The target is an MD-2-related lipid-recognition domain-containing protein from Entelegynae, or possibly one domain of it.

Target sequence: MIPTTSFLFLVVAAFSLAEAKKIEVLPCINNGGDVISVHVEPCDKEPCEIPKGTSAVISVKCISNVDAQKLRLSVWADLAGVELPYPGMKRDACKGKNITCPITKGQEINYVQNFEVRKFFPNVETKARFNLKTNDNQDKVVCCFRAPVKVVSAPDVKK

Starting minibinder sequence: DEEELEEFELILEEMLEFLADDDDDELKALRAALRTILKRLRGKEISAEEVQEKVAFIEAFLEDFREDEDEDEEEQ

All structures and outcomes described here were computed rather than measured, so real binding may differ.

Round 1 made D68P in the binder's third helix, where the aspartate had formed a salt bridge with target R91. The variant ranked lower and was dropped. Proline made no stable contact, and binder E71 also lost its salt bridge to target K90. Since proline lacks the backbone NH that a helix relies on, it probably disturbed this whole stretch.

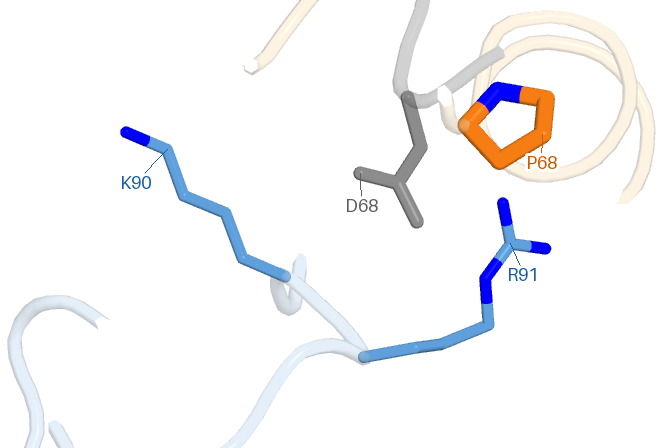
D68P near target K90 and R91, with the old side chain in gray, the new one in orange and target residues in blue. The close-ups each come from a single predicted structure, whose polar contacts are dashed; only those that persist from model to model count as bonds in the text.

Round 2 tried K54L/D64N on the starting design. Binder K54 had lain against target L79, V82 and L84, while D64 had touched target G88, hydrogen-bonded to its backbone and paired with R118. The calculation strongly disfavored the pair, which was discarded. The variant could not be placed reliably on the target. Losing the charge that faced R118 was a plausible cause, but the leucine could also have contributed.

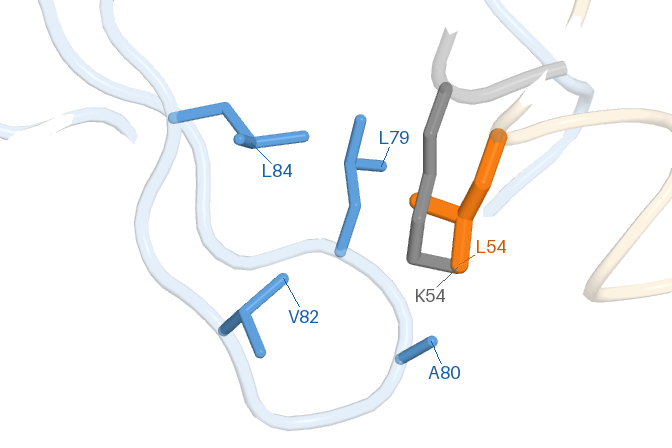
K54L beside target L79, A80, V82 and L84.

Round 3 combined D25P/F57I. In the binder's second helix, D25 had paired with target K133 but sat close to the like-charged D139. In the third, F57 had contacted target A77, L79, L84, Y86, P87 and F121. The ranking hardly moved, and neither substitution was kept. Proline rested against target D139, while isoleucine reached only L84, F120 and F121. Relief of charge repulsion may have offset the reduced packing, or both effects may have been small.

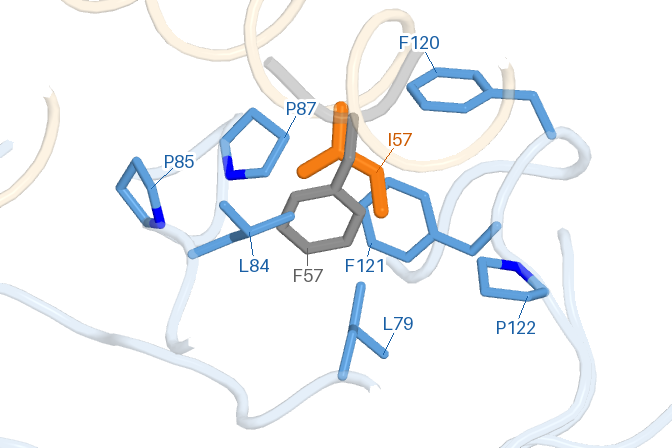
F57I among target L79, L84, P87, F120 and F121.

Round 4 tested D25Y/F57I, again replacing the aspartate near target K133 and D139 and the phenylalanine in the hydrophobic patch. This too was about as good a predicted binder as the start, which remained the running best. Tyrosine lay against target K133 and D139, and isoleucine made the same contacts as in round 3. Binder D24 lost its salt bridge to target R91, and binder F61 and D64 stopped packing against target P87 and G88, respectively. The contacts did not explain why these losses cost so little.

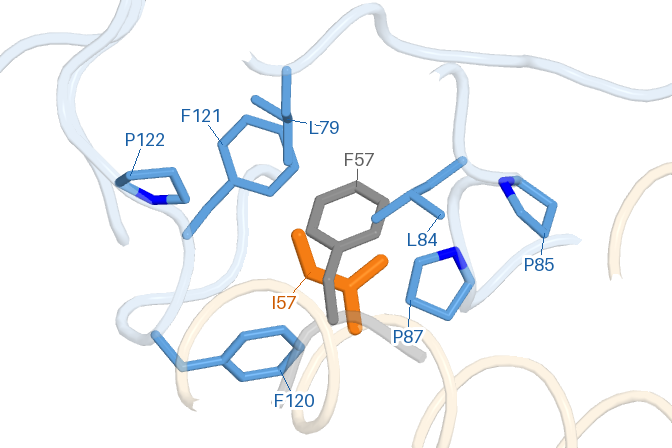
F57I with target L79, L84, P85, P87 and F120 to P122.

In round 5, the substitutions were A33G/E53Q/A56I. Binder A33 had only grazed target V82, E83 and L84, while E53 had rested on target P122 and A56 on F120. The calculation showed no real preference, so the starting design stayed. Glutamine and isoleucine kept the same partners, glycine remained marginal, and binder E26 picked up contact with target R91. The interface was apparently too little altered to matter.

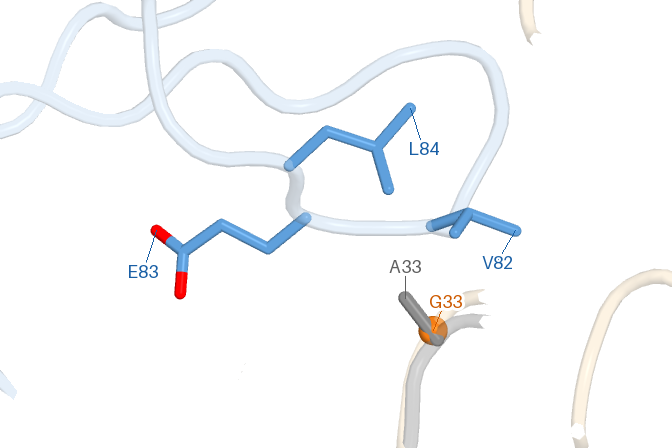
A33G next to target V82, E83 and L84.

Round 6 introduced D25S/D68E, replacing the aspartate between target K133 and D139 and the one paired with target R91. The variant ranked higher and became the running best. Serine hydrogen-bonded to target D139, and binder E26 took over the salt bridge to K133 while losing its packing on W76. The new E68 lay along target R91 and hydrogen-bonded to its backbone. Turning a repulsion into a hydrogen bond plausibly helped, although the two substitutions were not tested separately.

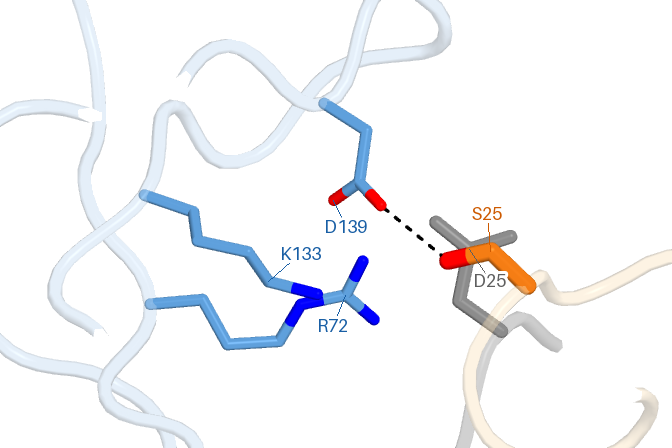
D25S near target R72, K133 and D139.

Round 7 made A56M on this new background, enlarging a binder alanine that had touched target F120. The ranking was essentially unchanged, and alanine was retained. Like isoleucine earlier, methionine contacted only F120, suggesting that extra bulk here found nothing more to grip.

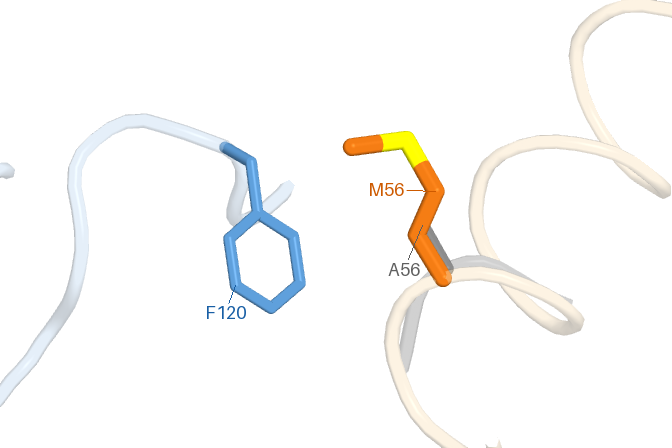
A56M against target F120.

Round 8 tested F61I alone. This phenylalanine in the binder's third helix had packed against target P85 and P87. The result was a far poorer predicted binder and was rejected. No dependable binding arrangement emerged. Aromatic faces stack well on proline rings, and the shorter, branched isoleucine probably could not supply an equivalent surface.

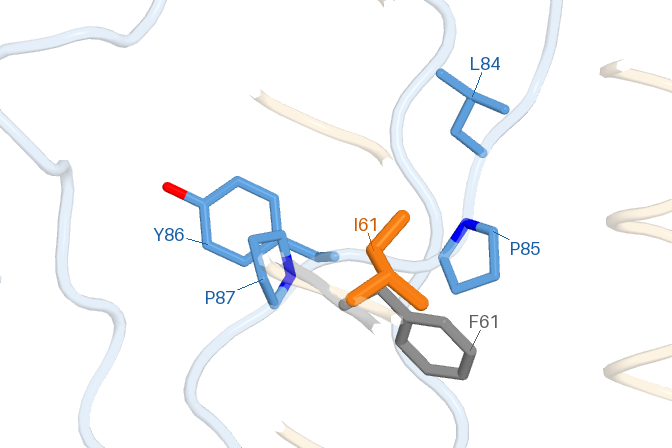
F61I alongside target L84, P85, Y86 and P87.

Round 9 brought together T36N/R40W/D64N. Binder T36 had brushed target V82, R40 had hydrogen-bonded to the backbone of target A80, and D64 had engaged the target's G88 backbone and R118. This design ranked much lower and was set aside. Its position on the target was uncertain. The presence of D64N both here and in round 2 cast suspicion on it, but putting a bulky tryptophan in place of R40 could also have been responsible.

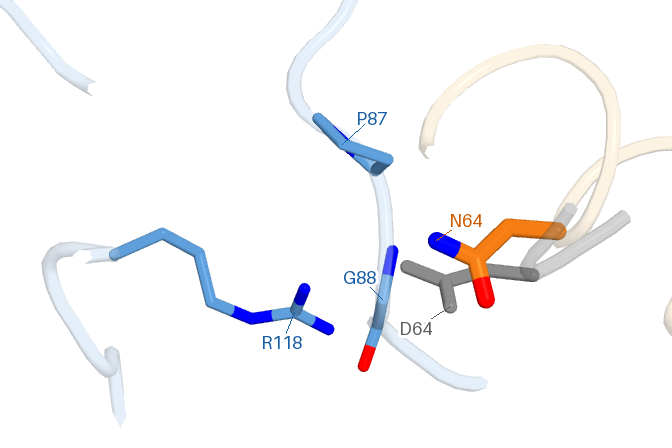
D64N near target P87, G88 and R118.

Round 10 tried A56L/E68D, changing the alanine on target F120 and the glutamate along target R91. The calculation rated it level with the running best, and it was not adopted. Leucine again found only F120. Aspartate kept the backbone hydrogen bond to R91, formed a salt bridge with it and also touched target K90. Either acid therefore seemed adequate at binder position 68, hinting that the serine had mattered more in round 6.

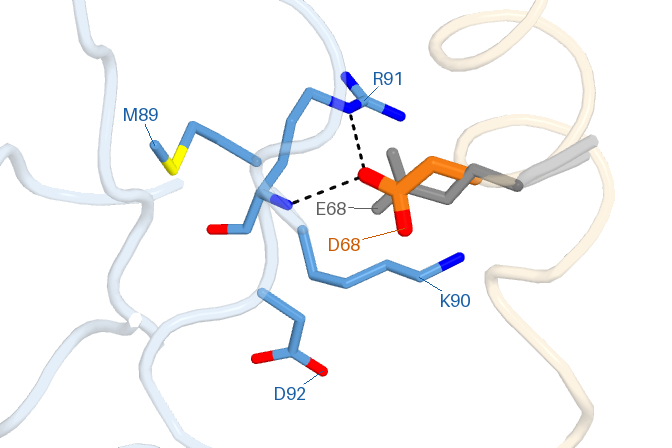
E68D beside target M89, K90, R91 and D92.

Round 11 applied F57V/F61L/E68W to the binder's third helix. F57 had contacted target L79, L84, Y86, P87 and F121, F61 had covered target P85 and P87, and E68 had lain along target R91. The combination was heavily disfavored by the calculation and went no further. No trustworthy complex was obtained. Losing the ring at position 61 was a likely factor given round 8, though the other substitutions could have added to the damage.

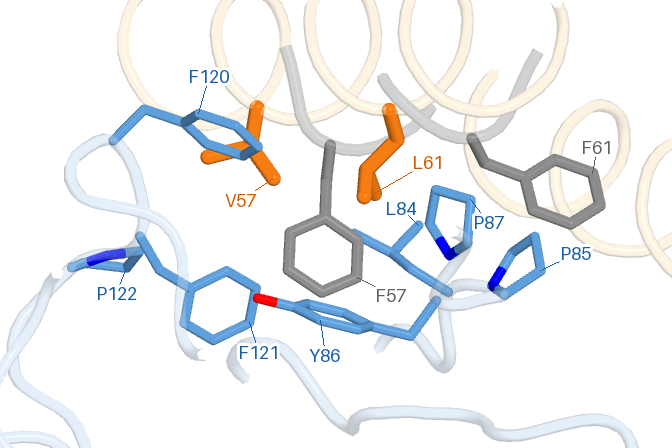
F57V and F61L by target L84 to P87 and F120 to P122.

Round 12 shortened a single side chain in the binder's second helix with E26D. The glutamate had hydrogen-bonded to target S74 and formed salt bridges with R91 and K133. The variant was a better predicted binder and took over as the running best. Aspartate preserved those interactions, added a salt bridge to target R72 and packed against W76, while binder S25 gained a hydrogen bond to target K133. The shorter side chain probably placed the same charge more centrally among the target's basic residues.

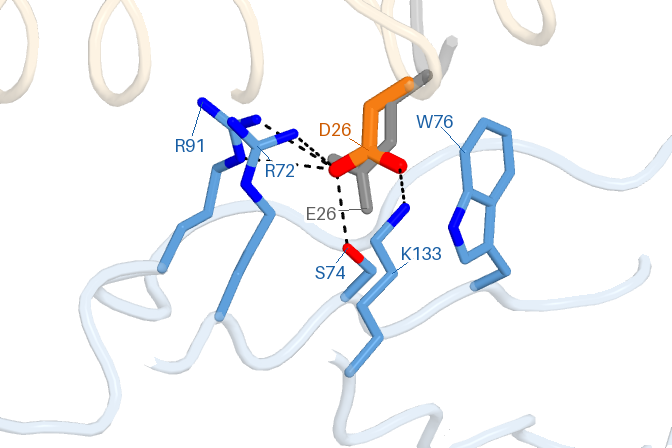
E26D among target R72, S74, W76, R91 and K133.

Round 13 made V55I at a position in the binder's third helix that had no lasting contact with the target. It ranked much the same, so valine stayed. Isoleucine did not engage the target either, which likely explained the indifference. Neighboring binder K54 gained a hydrogen bond to the backbone of target L79 without evident benefit.

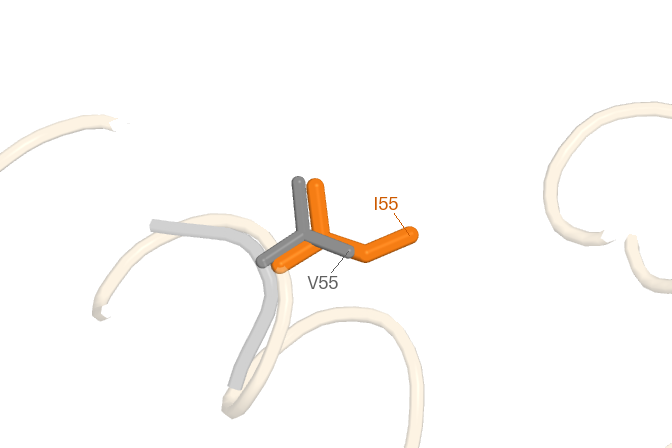
V55I, with no target residue near enough to be drawn.

Round 14 combined F18E/A29K/A33S. F18, in the binder's first helix, had made no regular target contact, while A29 had rested on target W76 and A33 had skimmed target V82, E83 and L84. Predicted binding was about unchanged, and the set was not carried forward. E18 stayed out of the interface, and serine hydrogen-bonded to the backbone of target E83. Lysine kept the W76 contact and paired with E83 but also approached target R129, so repulsion may have canceled the new attractions.

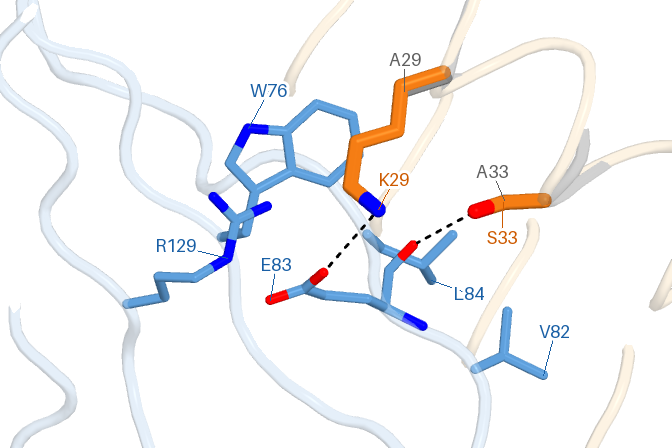
A33S and A29K near target W76, V82, E83, L84 and R129.

Round 15 tested S25P/K54Q/F61W. Binder S25 had hydrogen-bonded to target K133 and D139, K54 had lain on target L79, V82 and L84, and F61 on target P85 and P87. The calculation favored this variant, making it the running best. Proline, near the start of its helix where it is usually tolerated, packed against target D139. Glutamine hydrogen-bonded to the target's L79 backbone and touched L84, and tryptophan covered P85 and P87. Binder E50 gained contact with target A80, while binder D26 lost its packing on target W76. A broader ring over the target prolines, or a neutral residue beside the hydrophobic patch, may have helped, but no substitution could be credited individually.

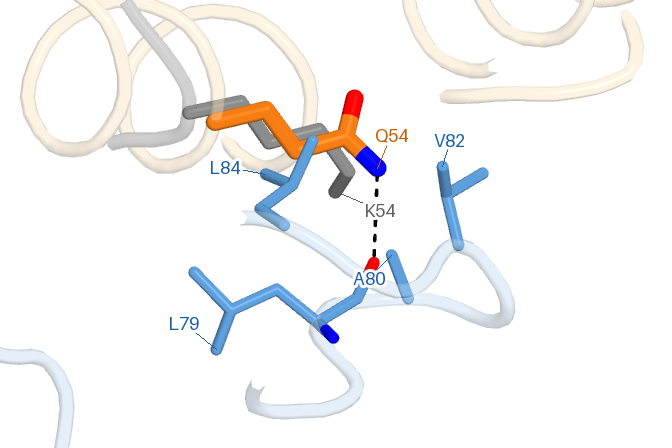
K54Q with target L79, A80, V82 and L84.

Round 16 paired L30Y/D64E. Binder L30 had packed against target P85, and D64 had held the target's G88 backbone and R118. The design fell far lower in the ranking and was abandoned. Its binding mode could not be determined with confidence. Glutamate preserved the charge, so side-chain length may have mattered at position 64, but tyrosine could equally have crowded the area around target P85.

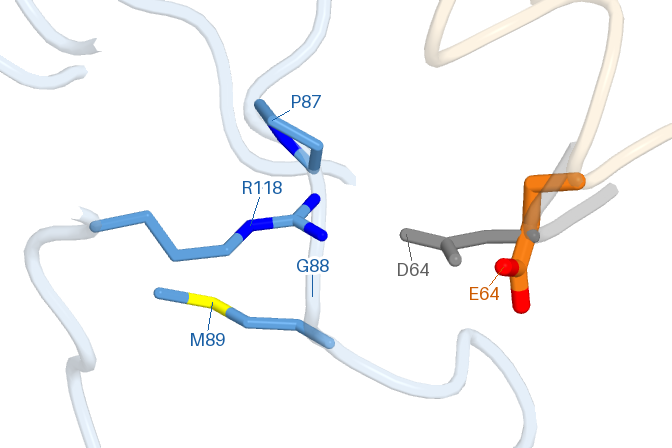
D64E near target P87, G88, M89 and R118, with the variant overlaid on the earlier design's pose.

Round 17 made E53G, removing a binder side chain that had leaned on target P122. The calculation was largely indifferent, and glutamate was kept. Glycine only grazed target L79, and binder D64 lost its salt bridge to target R118. The P122 contact thus appeared dispensable, and the salt bridge alone seemed unlikely to account for the poor showing of the D64 variants.

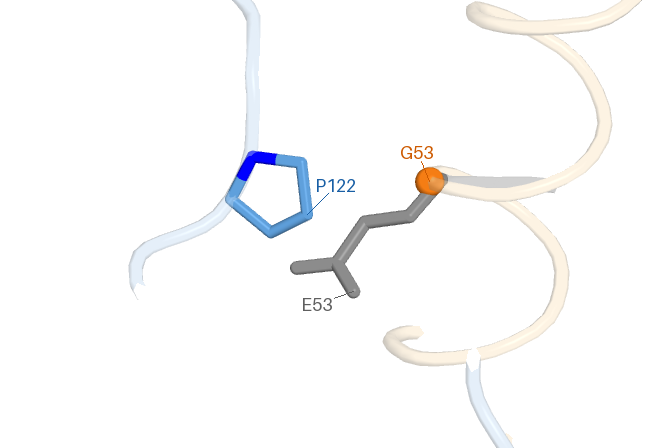
E53G near target P122.

Round 18 tried F57L/F65L/E68D. Binder F57 had contacted target L79, L84, Y86, P87 and F121, F65 had rested on target R91, and E68 had engaged both K90 and R91. The variant ranked about even with the running best and did not replace it. L57 retained most of the hydrophobic contacts, exchanging target L79 for F120, and L65 still touched R91, while D68 made only glancing contact. Leucine apparently supplied enough nonpolar surface at both positions.

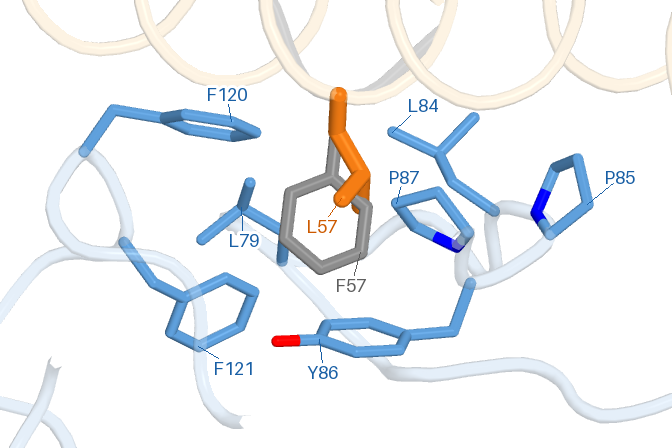
F57L among target L79, L84, P85, Y86, P87, F120 and F121.

The best design overall came from round 15 and carried D25P/E26D/K54Q/F61W/D68E. It ranked far higher than the start, and its interface was predicted with confidence.

Final sequence: DEEELEEFELILEEMLEFLADDDDPDLKALRAALRTILKRLRGKEISAEEVQEQVAFIEAWLEDFREEEDEDEEEQ

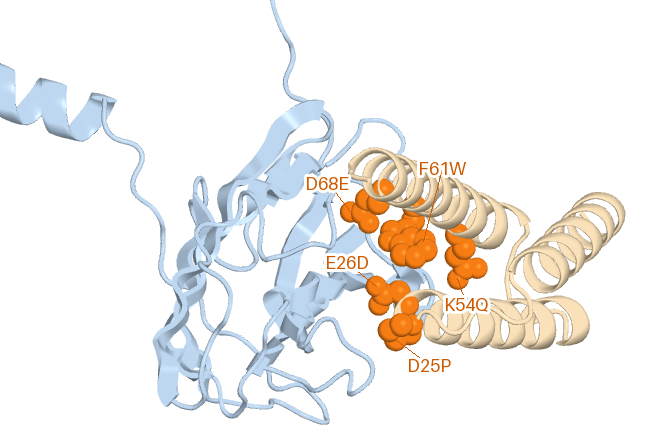
The final complex, with the target in pale blue, the binder in pale orange and side chains that differ from the start as orange spheres.

Taken together, the predictions favored a hydrophobic face on the binder's third helix covering target L79, L84 to P87, F120 and F121. The clearest preference was for an aromatic residue, phenylalanine or tryptophan, at binder position 61 over target P85 and P87. Position 57 accepted phenylalanine, leucine or isoleucine, while extra bulk at 56 and changes at 53 brought no gain. Glutamine at 54, bonded to the target's L79 backbone, was part of the best design.

Around that face, the predictions favored acidic residues opposite the target's basic ones, especially aspartate at binder position 26 near target R72, S74 and R91. Either acid served at 68 beside target K90 and R91. The better designs had a neutral serine or proline at 25, next to target D139, although that change was never isolated.

The substitutions to avoid, by these calculations, were an aliphatic residue at binder position 61 and proline at 68. Binder D64, facing target G88 and R118, also looked safest left alone, as did L30 and R40. Every variant that changed one of them ranked far lower, though always with other substitutions present.